# Designing a minibinder for a YlbF family regulator

Our target is a YlbF family regulator from Bacillales.

Target sequence: MTEHLYTKDEIMAKTKELANMMVDTEEVDFFRRAEKTINQNEKIQKMISDIKAKQKELVNLKHYGKTEGVRQKEAEINALHAEVDEIPIVKEFKQSQNDVNEMLQLVSSTISNEVTNEINQRSDADEDSPLKQNK

Starting binder: MTLEELRQMVKDAIESGSWIDELDAEQAAAKMFLNGDLTREQAREIFSGSIEMYFLFNVYVEEAQQ

A model of the two together, with the target as the first chain:
């Protein structure tokens, strides 16, 4: 039986092809469109800027030990976060990040599972293999 | 922005899990890469704590080159 042996470089070339395909998926396309919408939305960008400004104030309040000021500022920041997170395009953007992450995890686990399956299939089909004989 | 500042942004984003922090770090890294202030290998090391963020950083780079 002629066995075809692949080099590490050949394996990495196929992996690069897969990565390029993953960039051209519905998940990534959705992410790009949602991200563009968020970047162009002046209201959302203002809310993000306000959150960042309040976070700076919170750092100063903590530095000076202003315990009640810290609690009030944290509540303000949490309220702004909740408000921005309720905007439909923000929910879609967060979902797009989760979808990309799920795709990455699925690809990784599928590669691992299929390598294991192929090894098992070859071991089962190769009953006379010296590697299977425990003598 | 310096590499040390980017590294801190990424660490903070991973710890917070905030989509705002993650977006900021990914976009900042993409701008640095396109300006020649960040190499691909440096980005890989900086984003080593999140394959998702490293992947999306690369998406931002490709988007800007279109």

Every structure and every shift in binding we discuss is a computational prediction, unconfirmed by measurement.

## Round 1: Q27K

We begin on the binder's helix 2 with Q27K, where glutamine hydrogen-bonds to target E35. The substitution is predicted to enhance affinity, and the variant becomes our incumbent, the design to beat. Lysine forms a salt bridge with E35, so the gain probably comes from pairing opposite charges.

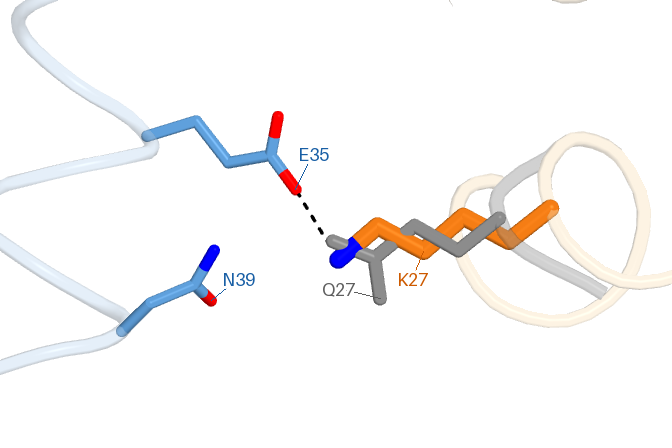
Q27K beside target E35 and N39, with the old side chain gray, the new one orange and target residues blue. Dashes in these pictures mark polar contacts in a single prediction; the text follows the consensus of the predictions, so the two can differ.

## Round 2: L23F

One turn away, L23F changes a leucine resting against target E35 and F93. With this mutation, the binder is expected to bind far less avidly. Phenylalanine keeps those neighbors, but hydrogen bonds from binder E22 and Y60 disappear. Perhaps the larger ring disturbs how the binder sits.

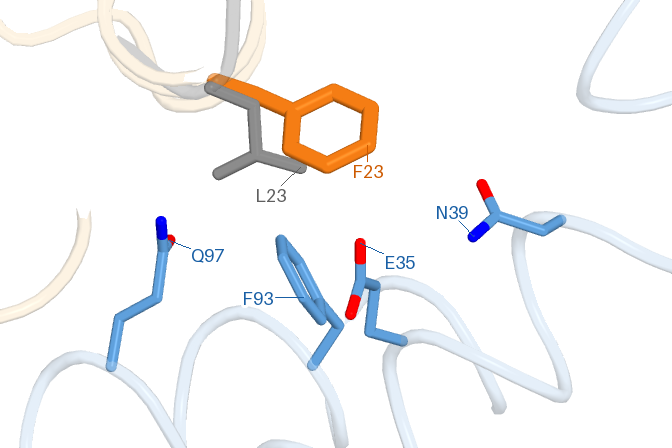
L23F with target E35, N39, F93 and Q97.

## Round 3: S18D+R44K

Now take S18D+R44K. The loop residue S18 touches and hydrogen-bonds to target H81, while R44, on helix 3, makes no lasting contact. The computed verdict is reduced binding. Aspartate preserves the H81 interactions and lysine stays unengaged. Binder Y60 loses its hydrogen bond to target E35, but nothing at the mutated sites explains the decline.

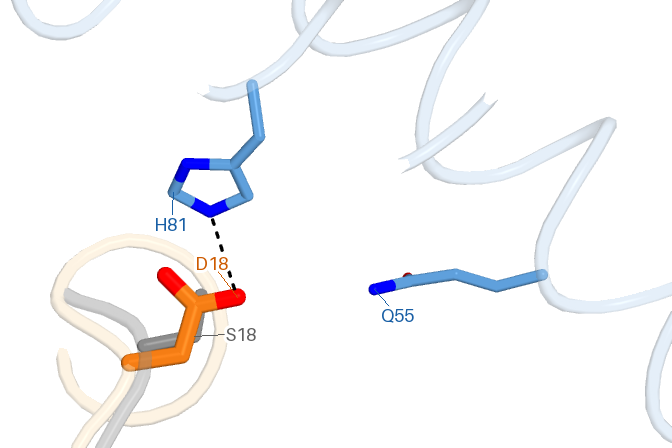
S18D with target Q55 and H81.

## Round 4: I20Y

Back on helix 2, I20Y replaces an isoleucine lying against target I48 and H81. Benchmarked against the incumbent, the variant ranks far lower for predicted binding. Tyrosine reaches target K52 and hydrogen-bonds to H81, yet binder S18 loses H81 and binder W19 loses its bond to target D85. The added bulk seems to cost its neighbors dearly.

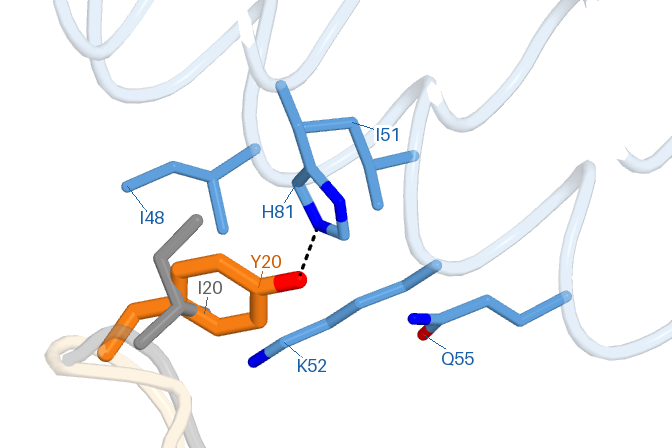
I20Y among target I48, K52 and H81.

## Round 5: W19F

What about W19F? This helix 2 tryptophan nestles among target I38, I48, V90, F93 and K94, and hydrogen-bonds to D85. The substitution sharply reduces modelled affinity. Phenylalanine touches target V84 but misses I38 and I48, and has no donor for D85. Both the indole's size and its NH probably matter.

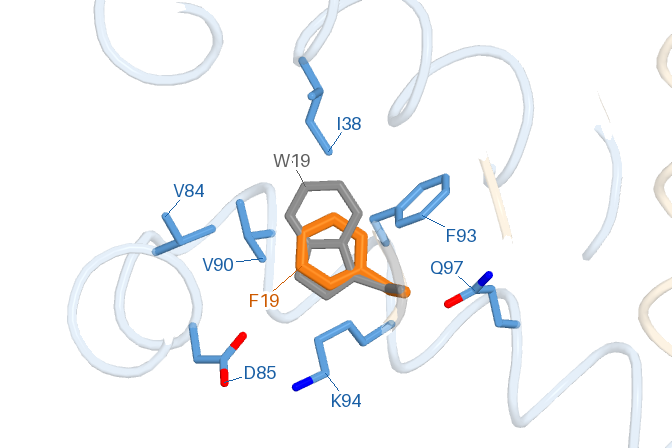
W19F among target I38, V84, D85, V90, F93 and K94.

## Round 6: W19I+I20Y+L23W

Next, W19I+I20Y+L23W changes that tryptophan, the isoleucine against target I48 and H81, and the leucine against target E35 and F93. With these mutations, the binder is predicted to bind much less avidly. Binder Y20 now hydrogen-bonds to target D85, and W23 to target E35, but I19 retains only target F93 and K94. Aromatics nearby apparently cannot stand in for W19, though we cannot apportion the blame.

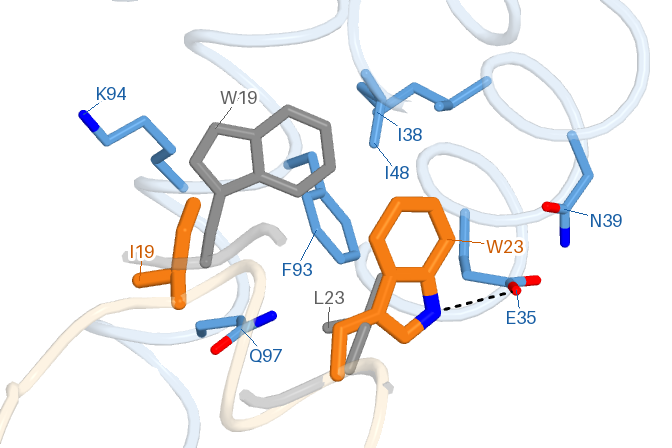
W19I+L23W with target E35, I38, N39, F93 and K94.

## Round 7: F55V

We cross to helix 4 for F55V. Phenylalanine sits in a hydrophobic pocket of target M22, V23, V28, V100, M103 and L104. The predicted verdict is greatly reduced binding. The binder can no longer be placed reliably, so we have no contacts to read. Valine is presumably too small to fill the pocket.

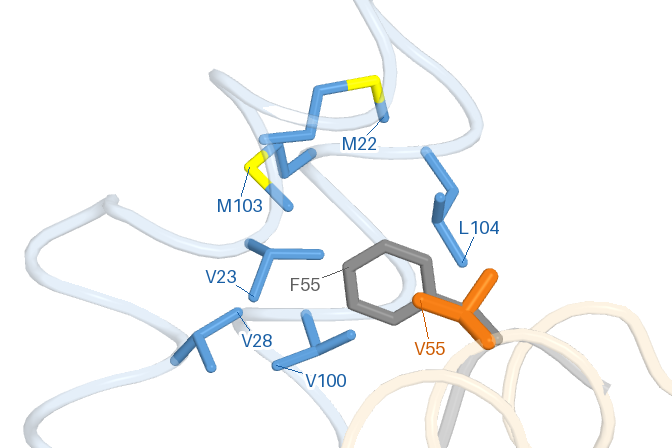
F55V laid onto the incumbent's pose, among target M22, V23, V28, V100, M103 and L104.

## Round 8: S18T+E52S

S18T+E52S alters the serine bonded to target H81 and a helix 4 glutamate lying along target Q97 and N101. Against the incumbent, this variant ranks lower for computed binding. Threonine touches H81 without the hydrogen bond, and serine reaches only N101. Those losses may outweigh gains elsewhere, such as binder K27 bonding to target N39.

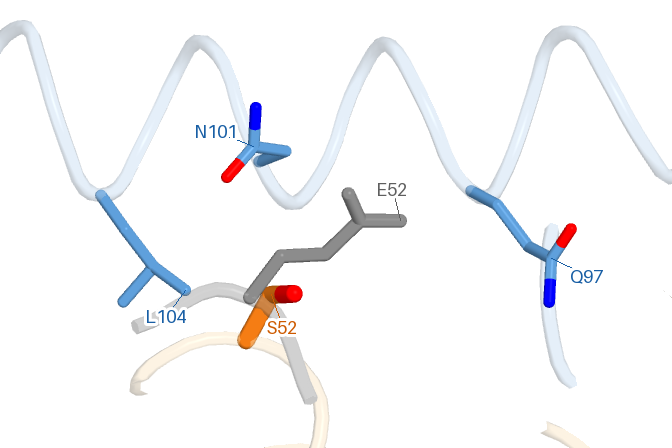
E52S with target Q97, N101 and L104.

## Round 9: S16T+K27Q+E52Q

In S16T+K27Q+E52Q, we change an unengaged helix 1 serine, the lysine paired with target E35, and the glutamate along target Q97 and N101. Together they reduce predicted affinity. T16 stays unengaged and Q52 keeps the same neighbors, while Q27 returns to a hydrogen bond. Given round 1, the lost salt bridge is our likeliest explanation.

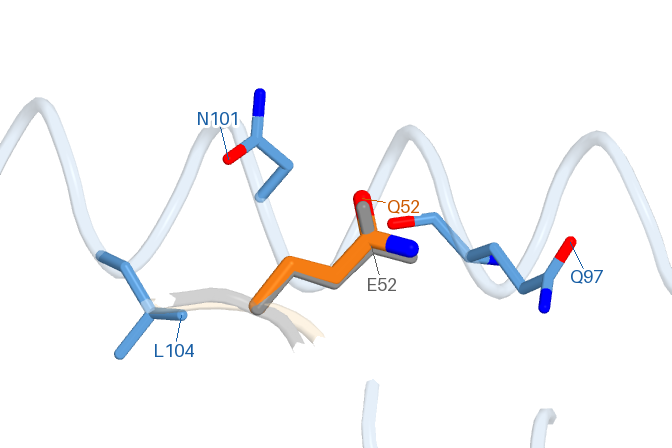
E52Q with target Q97, N101 and L104.

## Round 10: I51E+Y60F

Both mutations in I51E+Y60F lie on helix 4. I51 grazes target N101 and L104, while Y60 leans on target F31 and E35, hydrogen-bonding to the latter. With this pair, the binder is expected to bind more avidly, and both join Q27K in the incumbent. E51 remains peripheral, and F60 keeps the packing without the bond. Perhaps the hydroxyl was not repaying the cost of shedding water, but neither mutation is tested alone.

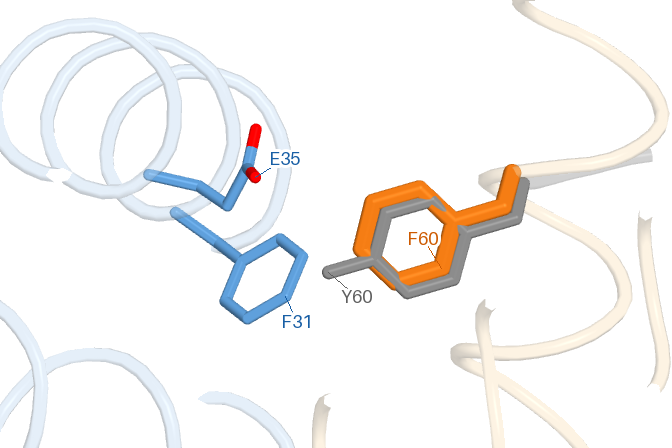
Y60F with target F31 and E35.

## Round 11: E22Q

E22Q removes the charge from a helix 2 residue that hydrogen-bonds to target Q97. The modelled verdict is essentially unchanged binding, so the incumbent stays. Glutamine only brushes Q97, and binder S18 loses target H81, suggesting that neither interaction is essential.

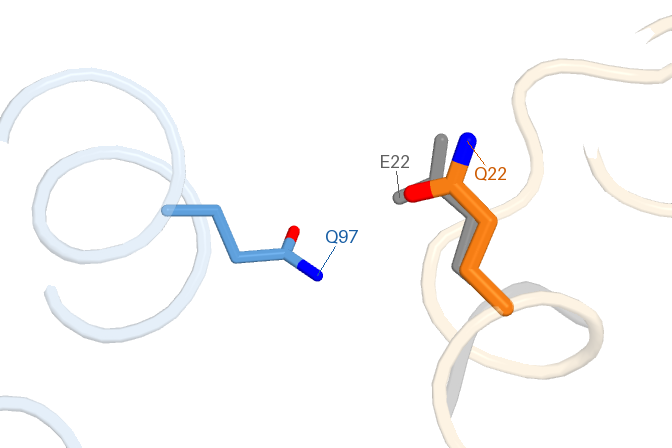
E22Q beside target Q97.

## Round 12: D24G+F55E

Consider D24G+F55E. On helix 2, D24 forms a salt bridge with target K52, and F55 fills the pocket around target M22 and V100. Next to the incumbent, the variant ranks far lower for predicted binding. No trustworthy arrangement of the complex emerges. Burying a charge is probably costly, and glycine both forfeits the bridge and may loosen the helix.

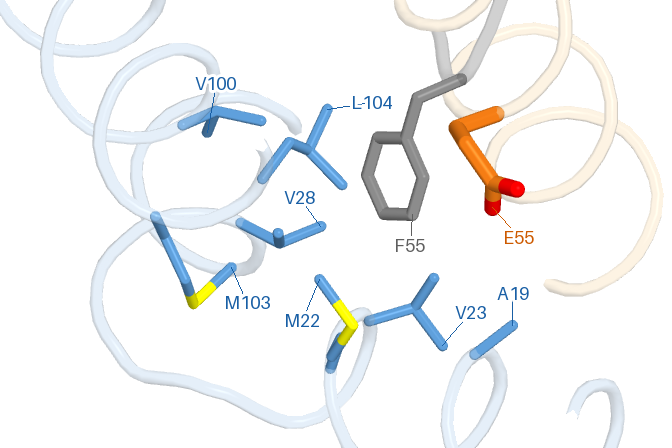
F55E among target M22, V23, V28, V100, M103 and L104.

## Round 13: I20T+K27G+E62I

I20T+K27G+E62I replaces the isoleucine against target I48 and H81, the lysine paired with target E35, and a helix 4 glutamate paired with target R32. The combination greatly reduces computed affinity. Again the binder's placement is uncertain. Removing charged partners while making a hydrophobic contact more polar plausibly adds up.

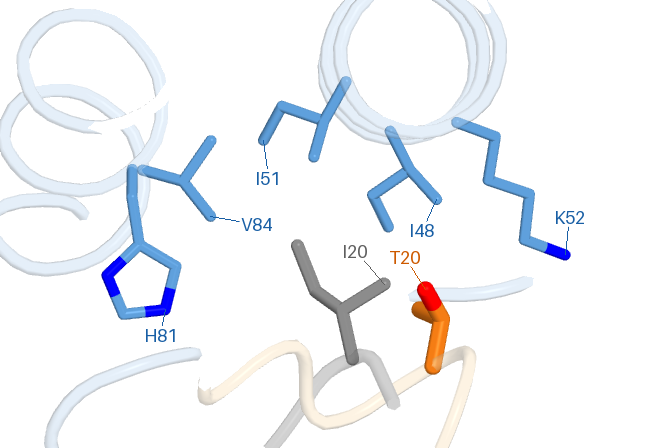
I20T among target I48, I51, H81 and V84.

## Round 14: E52K+F57M+F60I

On helix 4 we have E52K+F57M+F60I. E52 lies along target Q97 and N101, F57 has no regular partner, and F60 meets target F31 and E35. The prediction is that the binder may well bind just as before, and we keep the incumbent. K52 retains its neighbors, while I60 touches only F31. Binder K27 loses its salt bridge as binder E63 gains one with target R32, so the changes may cancel.

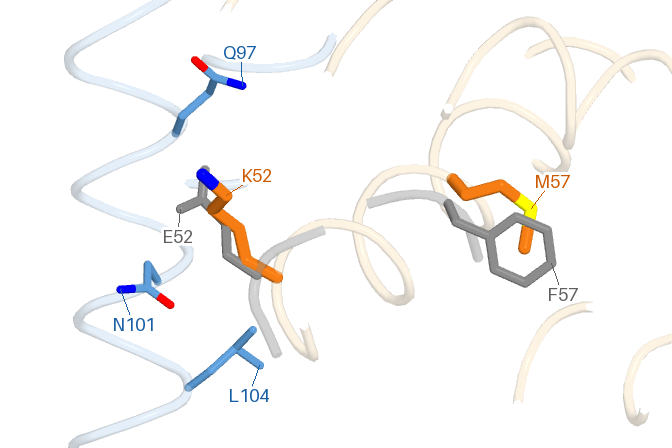
E52K+F57M with target Q97, N101 and L104.

## Round 15: E52V

E52V changes only the glutamate beside target Q97 and N101. The computed verdict is roughly unchanged binding, and the mutation is not kept. Valine contacts target V100, N101 and L104, while binder E63 sits near the like-charged target E35. Any hydrophobic gain may be offset by that repulsion.

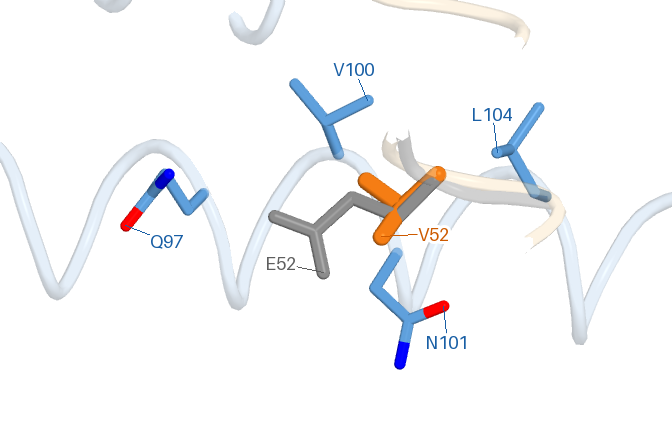
E52V with target Q97, V100, N101 and L104.

## Round 16: S18N+W19Y

S18N+W19Y takes us back to the serine on target H81 and the tryptophan wedged between target I38, V84 and F93. Compared with the incumbent, the variant ranks far lower for modelled binding. It has no dependable bound position. Recalling round 5, we suspect tyrosine cannot replace the indole, although asparagine may contribute.

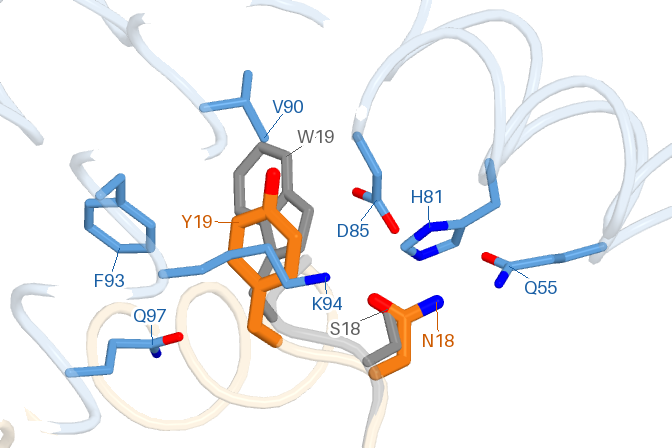
S18N+W19Y laid onto the incumbent's pose, with target H81, D85, V90, F93 and K94.

## Round 17: E51I+F57M+E62D

In E51I+F57M+E62D, the outgoing E51 skims target L104 and Q105, F57 is unengaged, and E62 pairs with target R32. These substitutions are about neutral for predicted affinity, leaving the incumbent in place. I51 and M57 stay on the sidelines, while D62 keeps the bridge and touches target V23. A shorter acid appears sufficient.

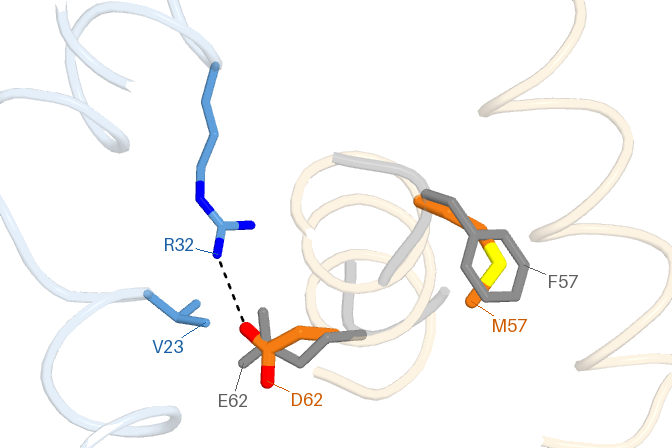
F57M+E62D with target V23 and R32.

## Round 18: K27E+E52N+E62R

K27E+E52N+E62R reverses the charges facing target E35 and R32, and shortens the residue along target Q97 and N101. With these changes, the binder is expected to bind less avidly. E27 now confronts the negative E35, and N52 touches only N101. R62 gives up R32 for a bridge to the target's D24, which probably fails to make up for the disrupted pairs.

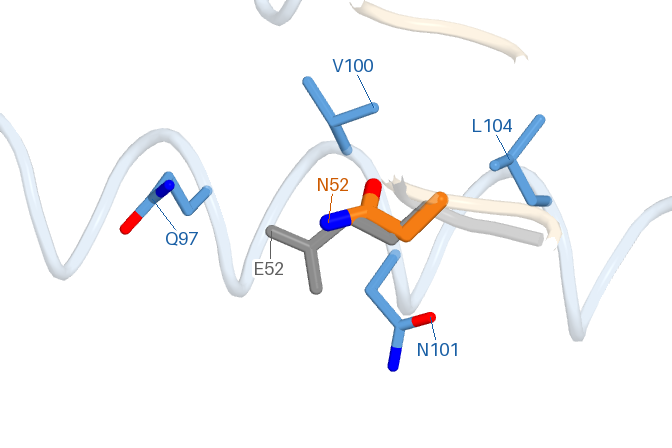
E52N with target Q97, V100, N101 and L104.

## Round 19: S18D+R44K+Y54S

Now we come to S18D+R44K+Y54S. S18 touches and hydrogen-bonds to target H81, while neither R44 nor helix 4's Y54 steadily meets the target. The predicted verdict is improved binding, and all three enter the incumbent. D18 keeps the H81 interactions, and K44 and S54 stay unengaged, so the contacts offer no explanation. Since S18D+R44K fared worse in round 3, Y54S may matter, but the background has also gained I51E+Y60F.

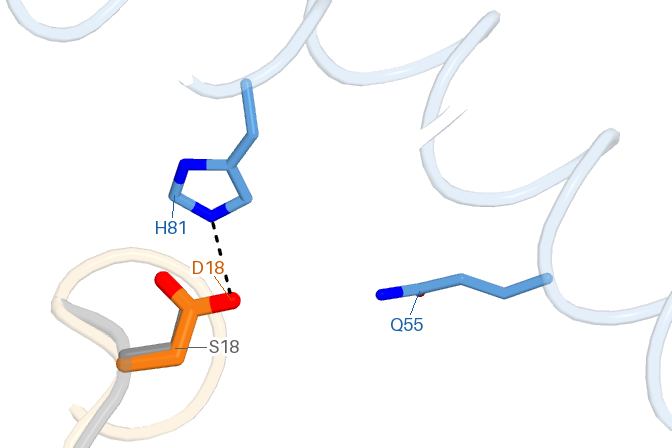
S18D beside target Q55 and H81.

## What this target wants

Our best design carries S18D+Q27K+R44K+I51E+Y54S+Y60F. It ranks far above the start for predicted binding, with a confidently modelled interface.

Final binder: MTLEELRQMVKDAIESGDWIDELDAEKAAAKMFLNGDLTREQAKEIFSGSEEMSFLFNVFVEEAQQ

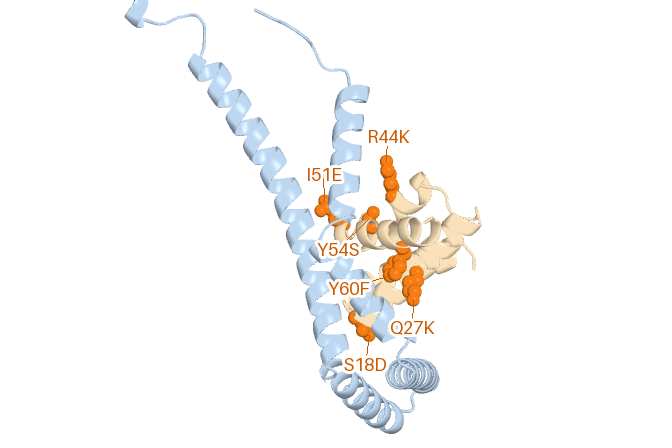
The final complex, with the target pale blue, the binder pale orange and side chains that differ from the start as orange spheres.

So what do we take away? The predictions favor two aromatic anchors on the binder. Tryptophan at 19 spans target I38, I48, V84, V90, F93 and K94 while bonding to D85. Phenylalanine at 55 fills the pocket of target M22, V23, V28, V100, M103 and L104. Around them, medium-sized aliphatic side chains are preferred at 20 and 23, and binder L56, V59 and F60 cover the patch around target V28 and F31.

They also favor complementary charges: lysine at 27 for target E35 and, on less direct evidence, acids at 24 and 62 for target K52 and R32. Binder positions 22, 51, 52 and 57 look more forgiving.

For predicted affinity, avoid shrinking the anchors or making them more polar, crowding 20 and 23 with aromatics, and stripping or reversing the paired charges.